Student: The target is endoribonuclease YbeY from a Gammaproteobacteria bacterium: MTMRLDLQQAVEAEDLPEEHDFQRWCEAALVAAGQETAVELTIRLCDNAEIQQLNRDFRGKDKPTNVLSFPFEALPIDPLQLLDAYAGDTAQLDLPLLGDIVMAPEVIAAEAQAQGKMLHDHFAHMSIHGVLHLLGYDHSKSTDAEAMERLEIDILHGLGIANPYNYIADSG

The starting minibinder is: PRIKSVTVIAEPLPGKKDRFILRVEDEEGNIKIYDLTFLYDPKNISDRRFVARMLQYLVIQEMR

Computed backbone of the complex, before any changes:
Amino acid sequence: MTMRLDLQQAVEAEDLPEEHDFQRWCEAALVAAGQETAVELTIRLCDNAEIQQLNRDFRGKDKPTNVLSFPFEALPIDPLQLLDAYAGDTAQLDLPLLGDIVMAPEVIAAEAQAQGKMLHDHFAHMSIHGVLHLLGYDHSKSTDAEAMERLEIDILHGLGIANPYNYIADSG
Amino acid sequence: PRIKSVTVIAEPLPGKKDRFILRVEDEEGNIKIYDLTFLYDPKNISDRRFVARMLQYLVIQEMR
């Protein structure tokens, strides 16, 4: 399995997971979902104001959130093809792009503290959650949500991370 | 509504964070403005790449 991670740090923070942590978590999700071909994806870490504006513009919710996922879609319209040329590297991709995951570390840290979770574990869960969304998993119905949560639990278990949906703490 | 035009406005200034706006006008003359300035630092290739994709996703959303 080959995944190219573009980790963008658009927020100043000192206790963020390292790039190799995000790499490992995202690869685990890709493997578990049966992704066999090499891909690229982006994780952008940003402040609450940025993710709030994205949440408003794309989801109609004017508040910060922990993670937003944007599966890649290309436009056939000429004006934005010109902007792709300005971006440069995207127009010359060696690997297919899965999409973009935007995370707000301040929200994630506050959630981890409020829920009694290790920060590292909560970041892993949010990263895996984001990757599964890029692959087309979704929470639109309760049965879809249960299937996605089960997969998340299994992936996290293989990484040595406790079930994030289980309130009763295990000793291990 | 049918989209009449999509305009990207980027005003790069040396040493300053640029203003970066997507303007969408429908056939009824309604105008919707998305301000992407917070994403755009012309010296940062990651920002330029991210903004380009966010523009694509916004236009797709408006065309539905």

Tutor: Every structure and binding effect here comes from computation, not measurement.

Student: The first round puts asparagine in place of binder Ile60, which touches target Glu73 and Leu75, and valine in place of Gln61, which contacts target Asp57 and Phe58. Is that a predicted improvement?

Tutor: No, a large step backward, with no reliable pose. Losing Ile60's packing or Gln61's backbone-directed hydrogen bond may be responsible.

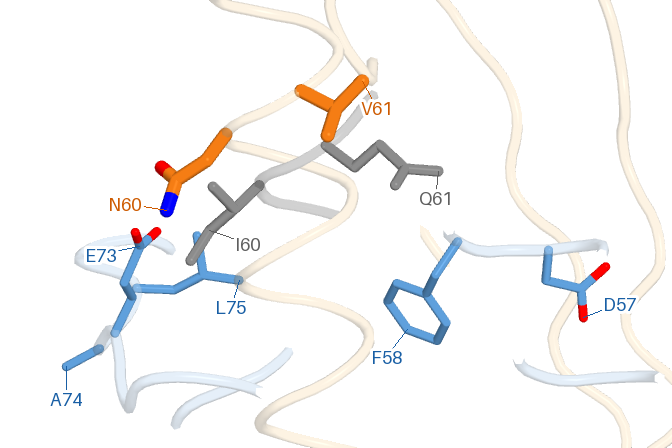
Asn60 and Val61 overlaid on the earlier pose near target Phe58 and Leu75, with old side chains gray, new ones orange and target residues blue. Dashes in these pictures mark polar contacts in a single prediction; only those that persist from model to model count as bonds in the text.

Student: How is binding affected by glutamate in place of Leu55, which grazes target Leu83, and methionine in place of Leu58, against target Phe58?

Tutor: Very negatively, the model says. Met58 adds target Asp57, but the binder shifts and loses strand contacts. Glu55 may dislike its greasy surroundings.

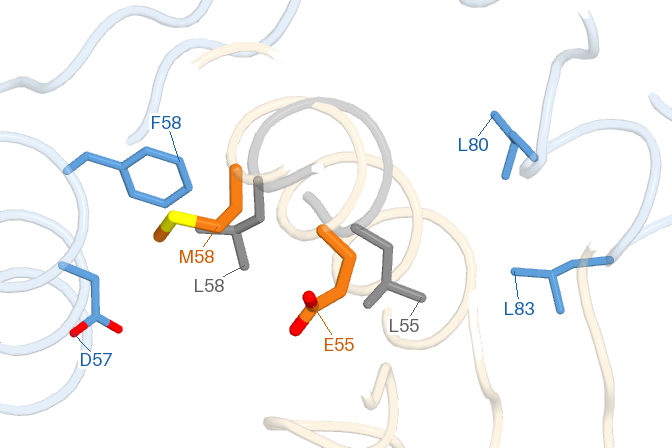
Met58 and Glu55 with target Phe58 and Leu83.

Student: Suppose we put glutamate in place of peripheral Arg49, and arginine in place of both Gln61 and Phe50, which lies against target Arg44, Leu54, Asp100 and Val102?

Tutor: Binding would probably weaken greatly, and placement becomes uncertain. Arg50 plausibly brings unwelcome charge beside target Arg44.

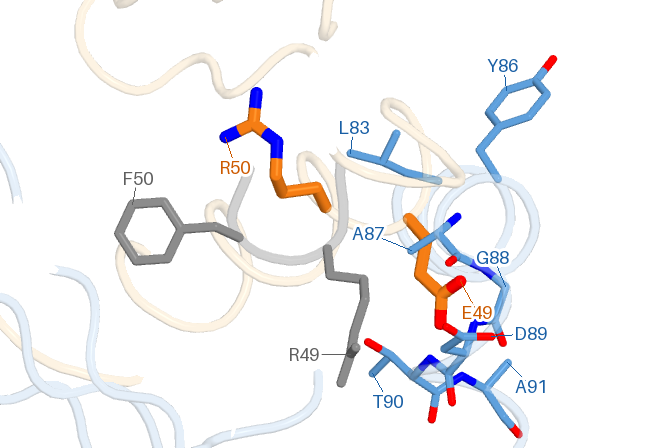
Arg50 and Glu49 overlaid on the earlier pose, with target Tyr86 and Asp89.

Student: Is valine in place of Ile45, which brushes target Asp89, with methionine in place of Leu55, predicted to beat the incumbent?

Tutor: Yes, an improvement, and both are kept. Val45 makes no lasting contact, while Met55 settles against target Leu83, perhaps through its longer reach.

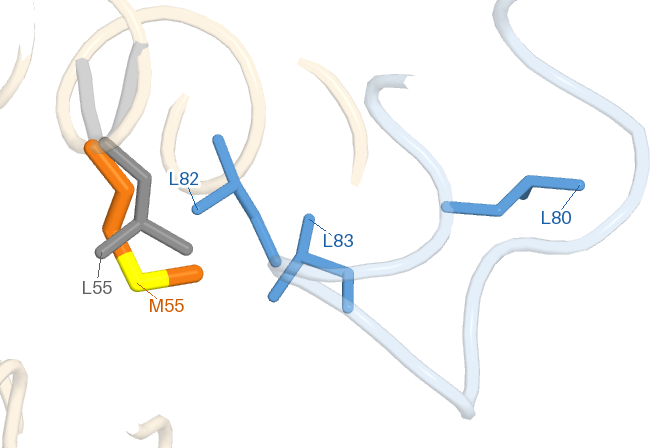
Met55 near target Leu80, Leu82 and Leu83.

Student: What about isoleucine in place of Phe50 and phenylalanine in place of Tyr57, which hydrogen-bonds to target Asp100 amid Phe58, Phe70 and Phe72?

Tutor: Predicted binding suffers badly. The pose moves, Ile50 misses target Leu54 and Val102, and Phe57 lacks the hydroxyl for Asp100. Either could matter.

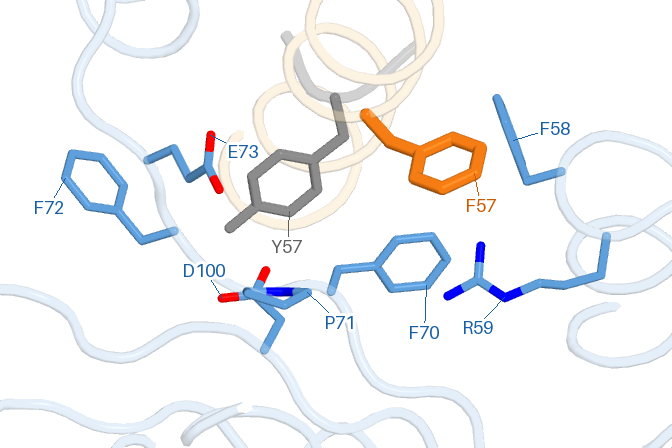
Phe57 among target Phe58, Phe70 and Asp100.

Student: Suppose Phe57 comes with leucine in place of Met55 and asparagine in place of Arg53, which bonds to target Thr42 and Asp100?

Tutor: Binding would probably fall steeply, with no dependable pose. Removing both polar partners of target Asp100 is a plausible cause.

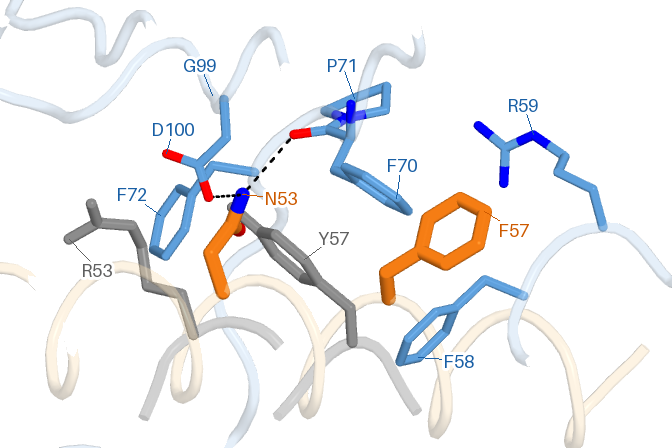
Asn53 and Phe57 near target Phe72 and Asp100.

Student: Take tyrosine in place of Phe38, against target Glu50, Gln53 and Leu54, and glutamate in place of Gln56, which contacts target Glu73 and Leu75. A predicted improvement?

Tutor: No, roughly equal, so neither stays. Tyr38 gains a hydrogen bond to target Asp57 while Glu56 loses one to the Glu73 backbone, possibly cancelling out.

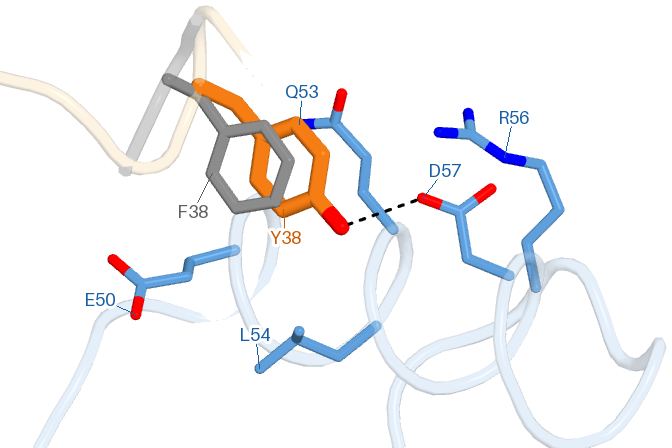
Tyr38 near target Gln53 and Asp57.

Student: How does binding respond to tryptophan in place of Gln56, again with phenylalanine in place of Tyr57?

Tutor: Very negatively, by prediction, although Trp56 reaches target Pro79, Leu82 and Leu83. The bond from position 57 to target Asp100 vanishes again, making Phe57 a suspect, though it never appears alone.

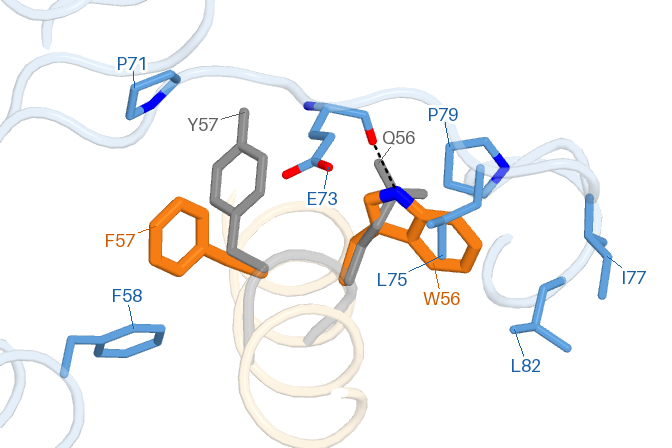
Trp56 and Phe57 with target Phe58, Leu75 and Pro79.

Student: Suppose we put leucine in place of Val8, which skims target Leu82, glutamate in place of Tyr57 and alanine in place of Gln61?

Tutor: Binding would likely weaken sharply, with no convincing placement. Target Asp100 may repel Glu57.

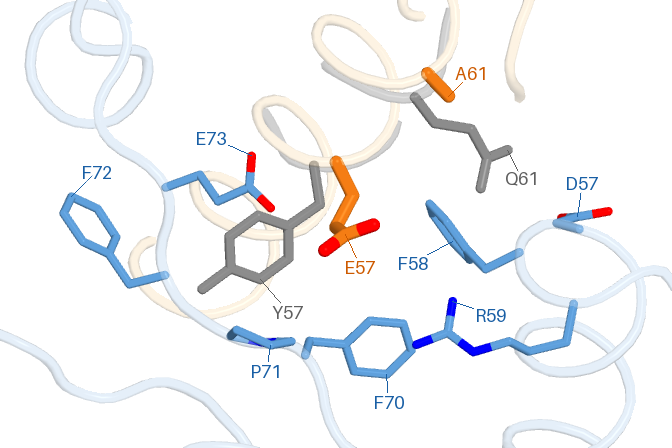
Glu57 and Ala61 near target Phe58 and Phe70.

Student: Binder Asp47 pairs with target Arg44, while Arg48 and Met63 hardly reach the target. Is glutamate in place of Asp47, histidine in place of Arg48 and tryptophan in place of Met63 predicted to help?

Tutor: No, a big step backward. The salt bridge goes, and neither new ring finds a steady partner. That bridge may need aspartate's shorter length.

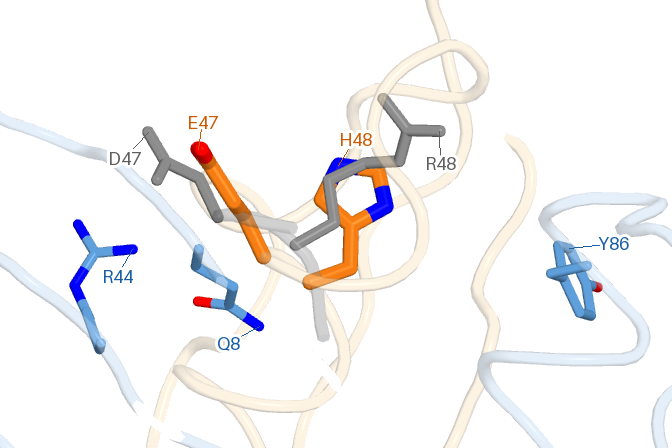
His48 and Glu47 with target Arg44 and Tyr86.

Student: How is binding affected by phenylalanine in place of loop residue Tyr40, against target Tyr86, and leucine in place of Met55?

Tutor: Very negatively in the prediction, which settles on no pose. The contacts don't explain so large a drop from such mild changes.

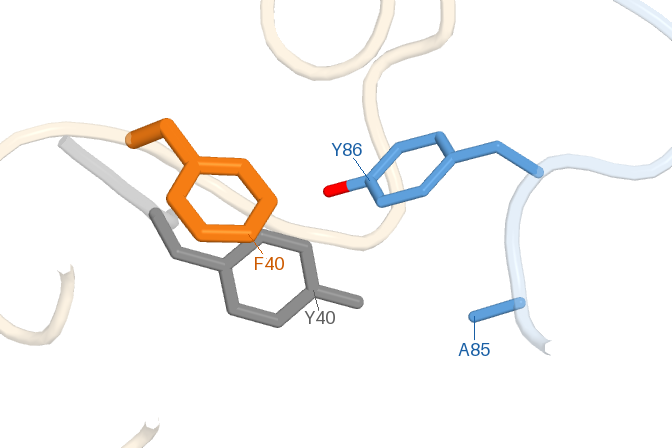
Phe40 overlaid on the earlier pose by target Ala85 and Tyr86.

Student: Suppose we put isoleucine in place of Thr37, which has no stable contact, lysine in place of Leu39, against target Glu50, and arginine in place of Tyr57?

Tutor: Binding would likely improve greatly, and all three join the incumbent. Arg57 still lies against target Phe58 and Phe70, forms a salt bridge with Asp100 and hydrogen-bonds to the Phe70 and Pro71 backbone. Arginine seems suited to an aromatic pocket containing an acid. Credit is uncertain, though, because binder Ile37's backbone now bonds to target Gln53, and binder Lys39's to target Arg44 and Glu50.

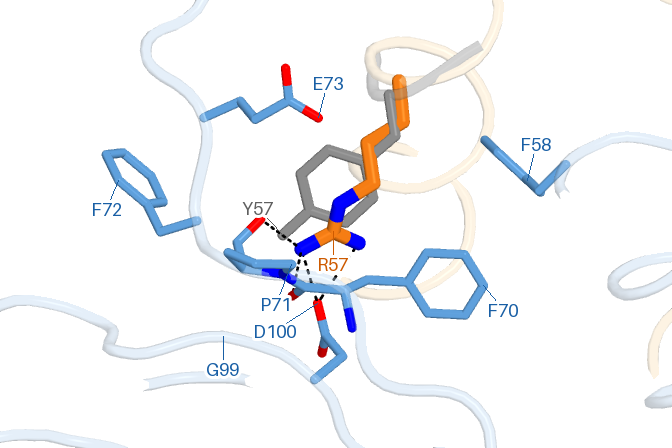
Arg57 among target Phe58, Phe70, Pro71 and Asp100.

Student: Is asparagine in place of Phe38, with tryptophan in place of Arg48, now paired with target Asp89, a predicted improvement?

Tutor: No, a major setback. Trp48 meets target Tyr86 but forfeits the salt bridge, and Asn38 seems too small and polar to cover target Leu54.

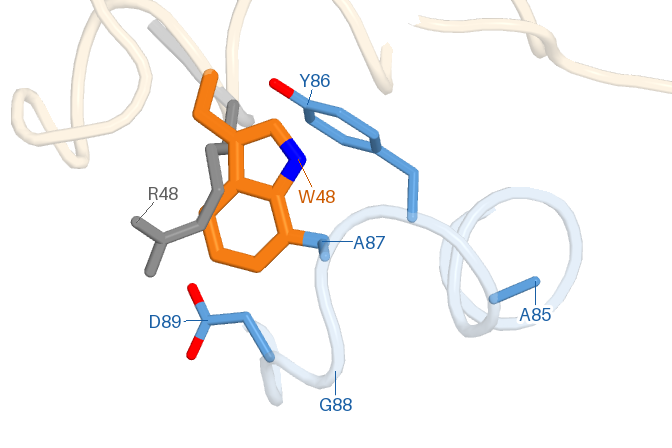
Trp48 near target Tyr86 and Asp89.

Student: How is binding affected by methionine in place of Leu36, against target Gln53, isoleucine in place of peripheral Val45 and alanine in place of Ile60, against target Glu73?

Tutor: It isn't, really, in the model, so the incumbent stands. Met36 adds target Leu54 and Ala60 mostly lets go, suggesting position 60 needs little bulk.

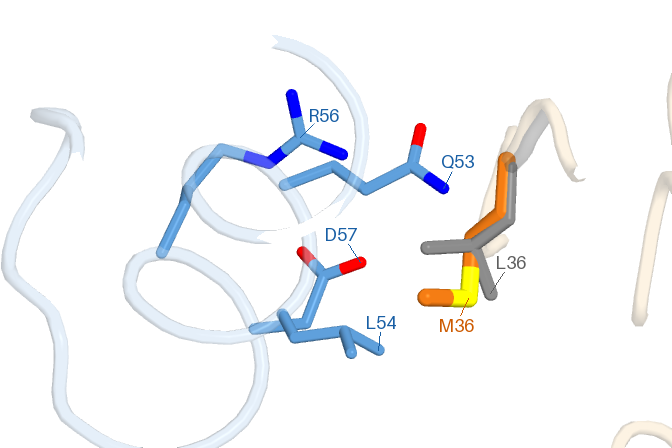
Met36 near target Gln53 and Leu54.

Student: Suppose we put alanine in place of Lys39, serine in place of Asp47 and proline in place of Arg57, all polar contacts of target Arg44 or Asp100?

Tutor: Binding would probably deteriorate severely, with no trustworthy pose. Two salt bridges lose their side chains, and proline may disrupt the helix.

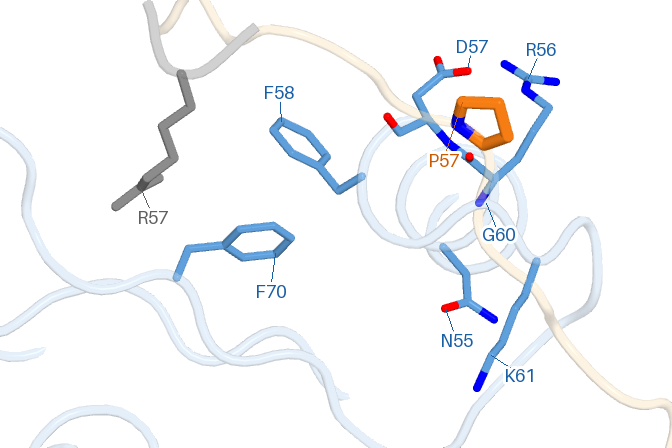
Pro57 overlaid on the earlier pose near target Phe58 and Phe70.

Student: Is glutamine in place of Val6, barely reaching target Leu82, with alanine in place of Leu58, against target Phe58, predicted to do better?

Tutor: No, about level, and neither is kept. Gln6 stays marginal and Ala58 still touches that ring, so a small side chain apparently suffices.

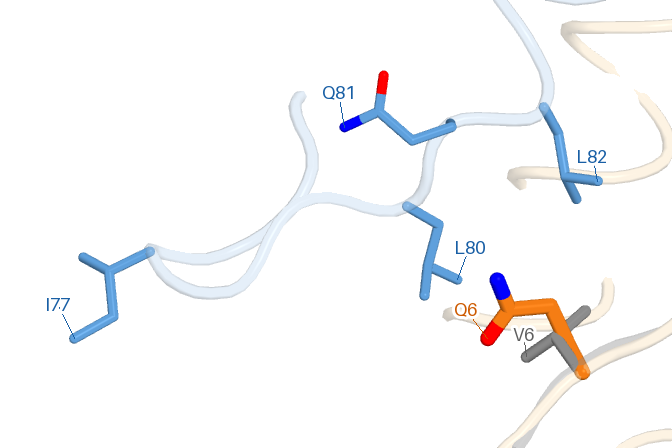
Gln6 near target Leu80, Gln81 and Leu82.

Student: What does leucine in place of Phe50, by target Arg44, do alongside glutamine in place of Arg53, paired with target Asp100?

Tutor: Little to predicted binding, so the incumbent remains. Leu50 keeps target Arg44 and Asp100, but Gln53 drops the salt bridge. Binder Arg49 may compensate by bonding to target Asp6, Glu40 and Thr42, and binder Arg57 remains available for Asp100.

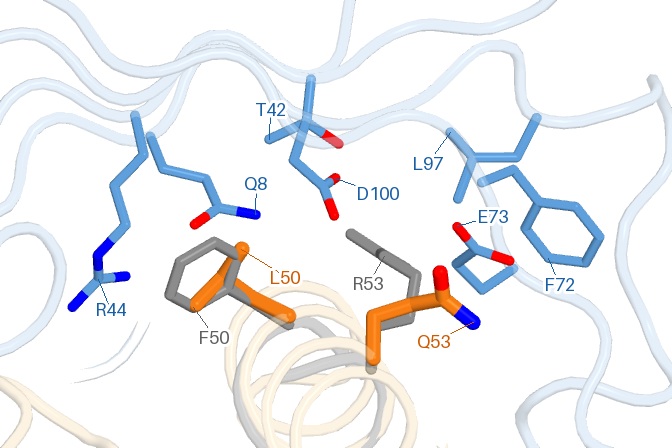
Leu50 and Gln53 near target Arg44, Leu97 and Asp100.

Student: Suppose we put isoleucine in place of Asp47, target Arg44's partner, and aspartate in place of Met54, against target Leu54, Phe58 and Phe70?

Tutor: Binding would probably weaken drastically, with no clear pose. This likely buries a charge in a hydrophobic patch while sacrificing a salt bridge.

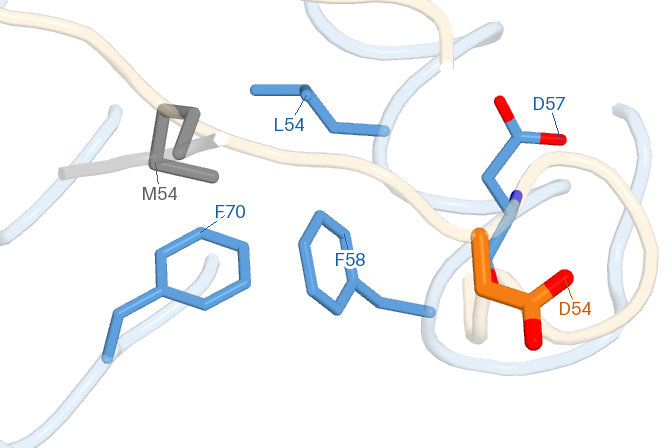
Asp54 overlaid on the earlier pose among target Leu54, Phe58 and Phe70.

Student: Is arginine in place of Leu36, against target Gln53, with valine in place of Arg57, in the aromatic pocket, a predicted improvement?

Tutor: No, a step backward. The binder shifts and Arg36 scarcely makes contact. Val57 retains target Phe58 and Phe70 but no polar bonds, suggesting packing alone is insufficient.

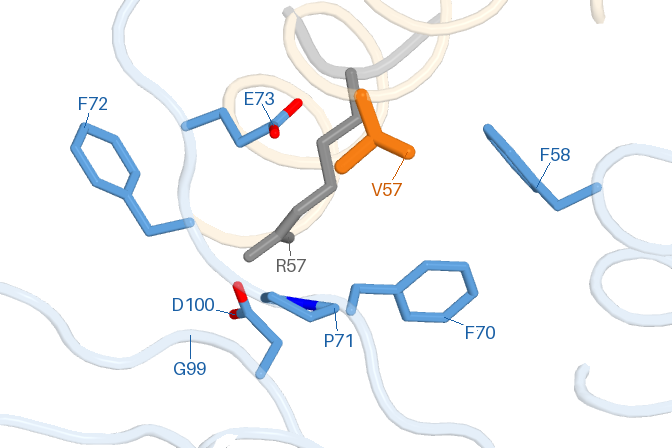
Val57 among target Phe58, Phe70 and Asp100.

Student: Which design is best overall?

Tutor: The one carrying Ile37, Lys39, Val45, Met55 and Arg57, confidently placed and predicted to bind far better than the start: PRIKSVTVIAEPLPGKKDRFILRVEDEEGNIKIYDLIFKYDPKNVSDRRFVARMMQRLVIQEMR

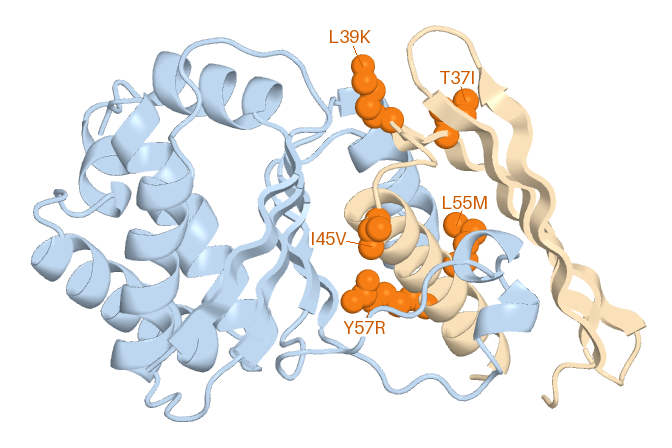
The final complex, target pale blue and binder pale orange, with side chains that differ from the start as orange spheres.

Student: So what does this target want?

Tutor: The predictions favor a binder helix with arginine at 57, answering target Asp100 beside Phe58 and Phe70, hydrophobic residues at 50 and 54, and aspartate at 47 for target Arg44. Methionine at 55 and arginine at 48, facing target Asp89, also look useful. Alongside, they favor a strand with an aromatic residue at 38 and backbone bonds from 37 and 39. Binder positions 58 and 60 tolerate alanine, and Arg53 seems replaceable in the company of Arg57.

They disfavor charge at binder positions 50, 54 and 55, and an acid, proline or purely hydrophobic residue at 57. Every variant lacking Gln61 also fares badly. Since changes always come in groups, each preference is an inference.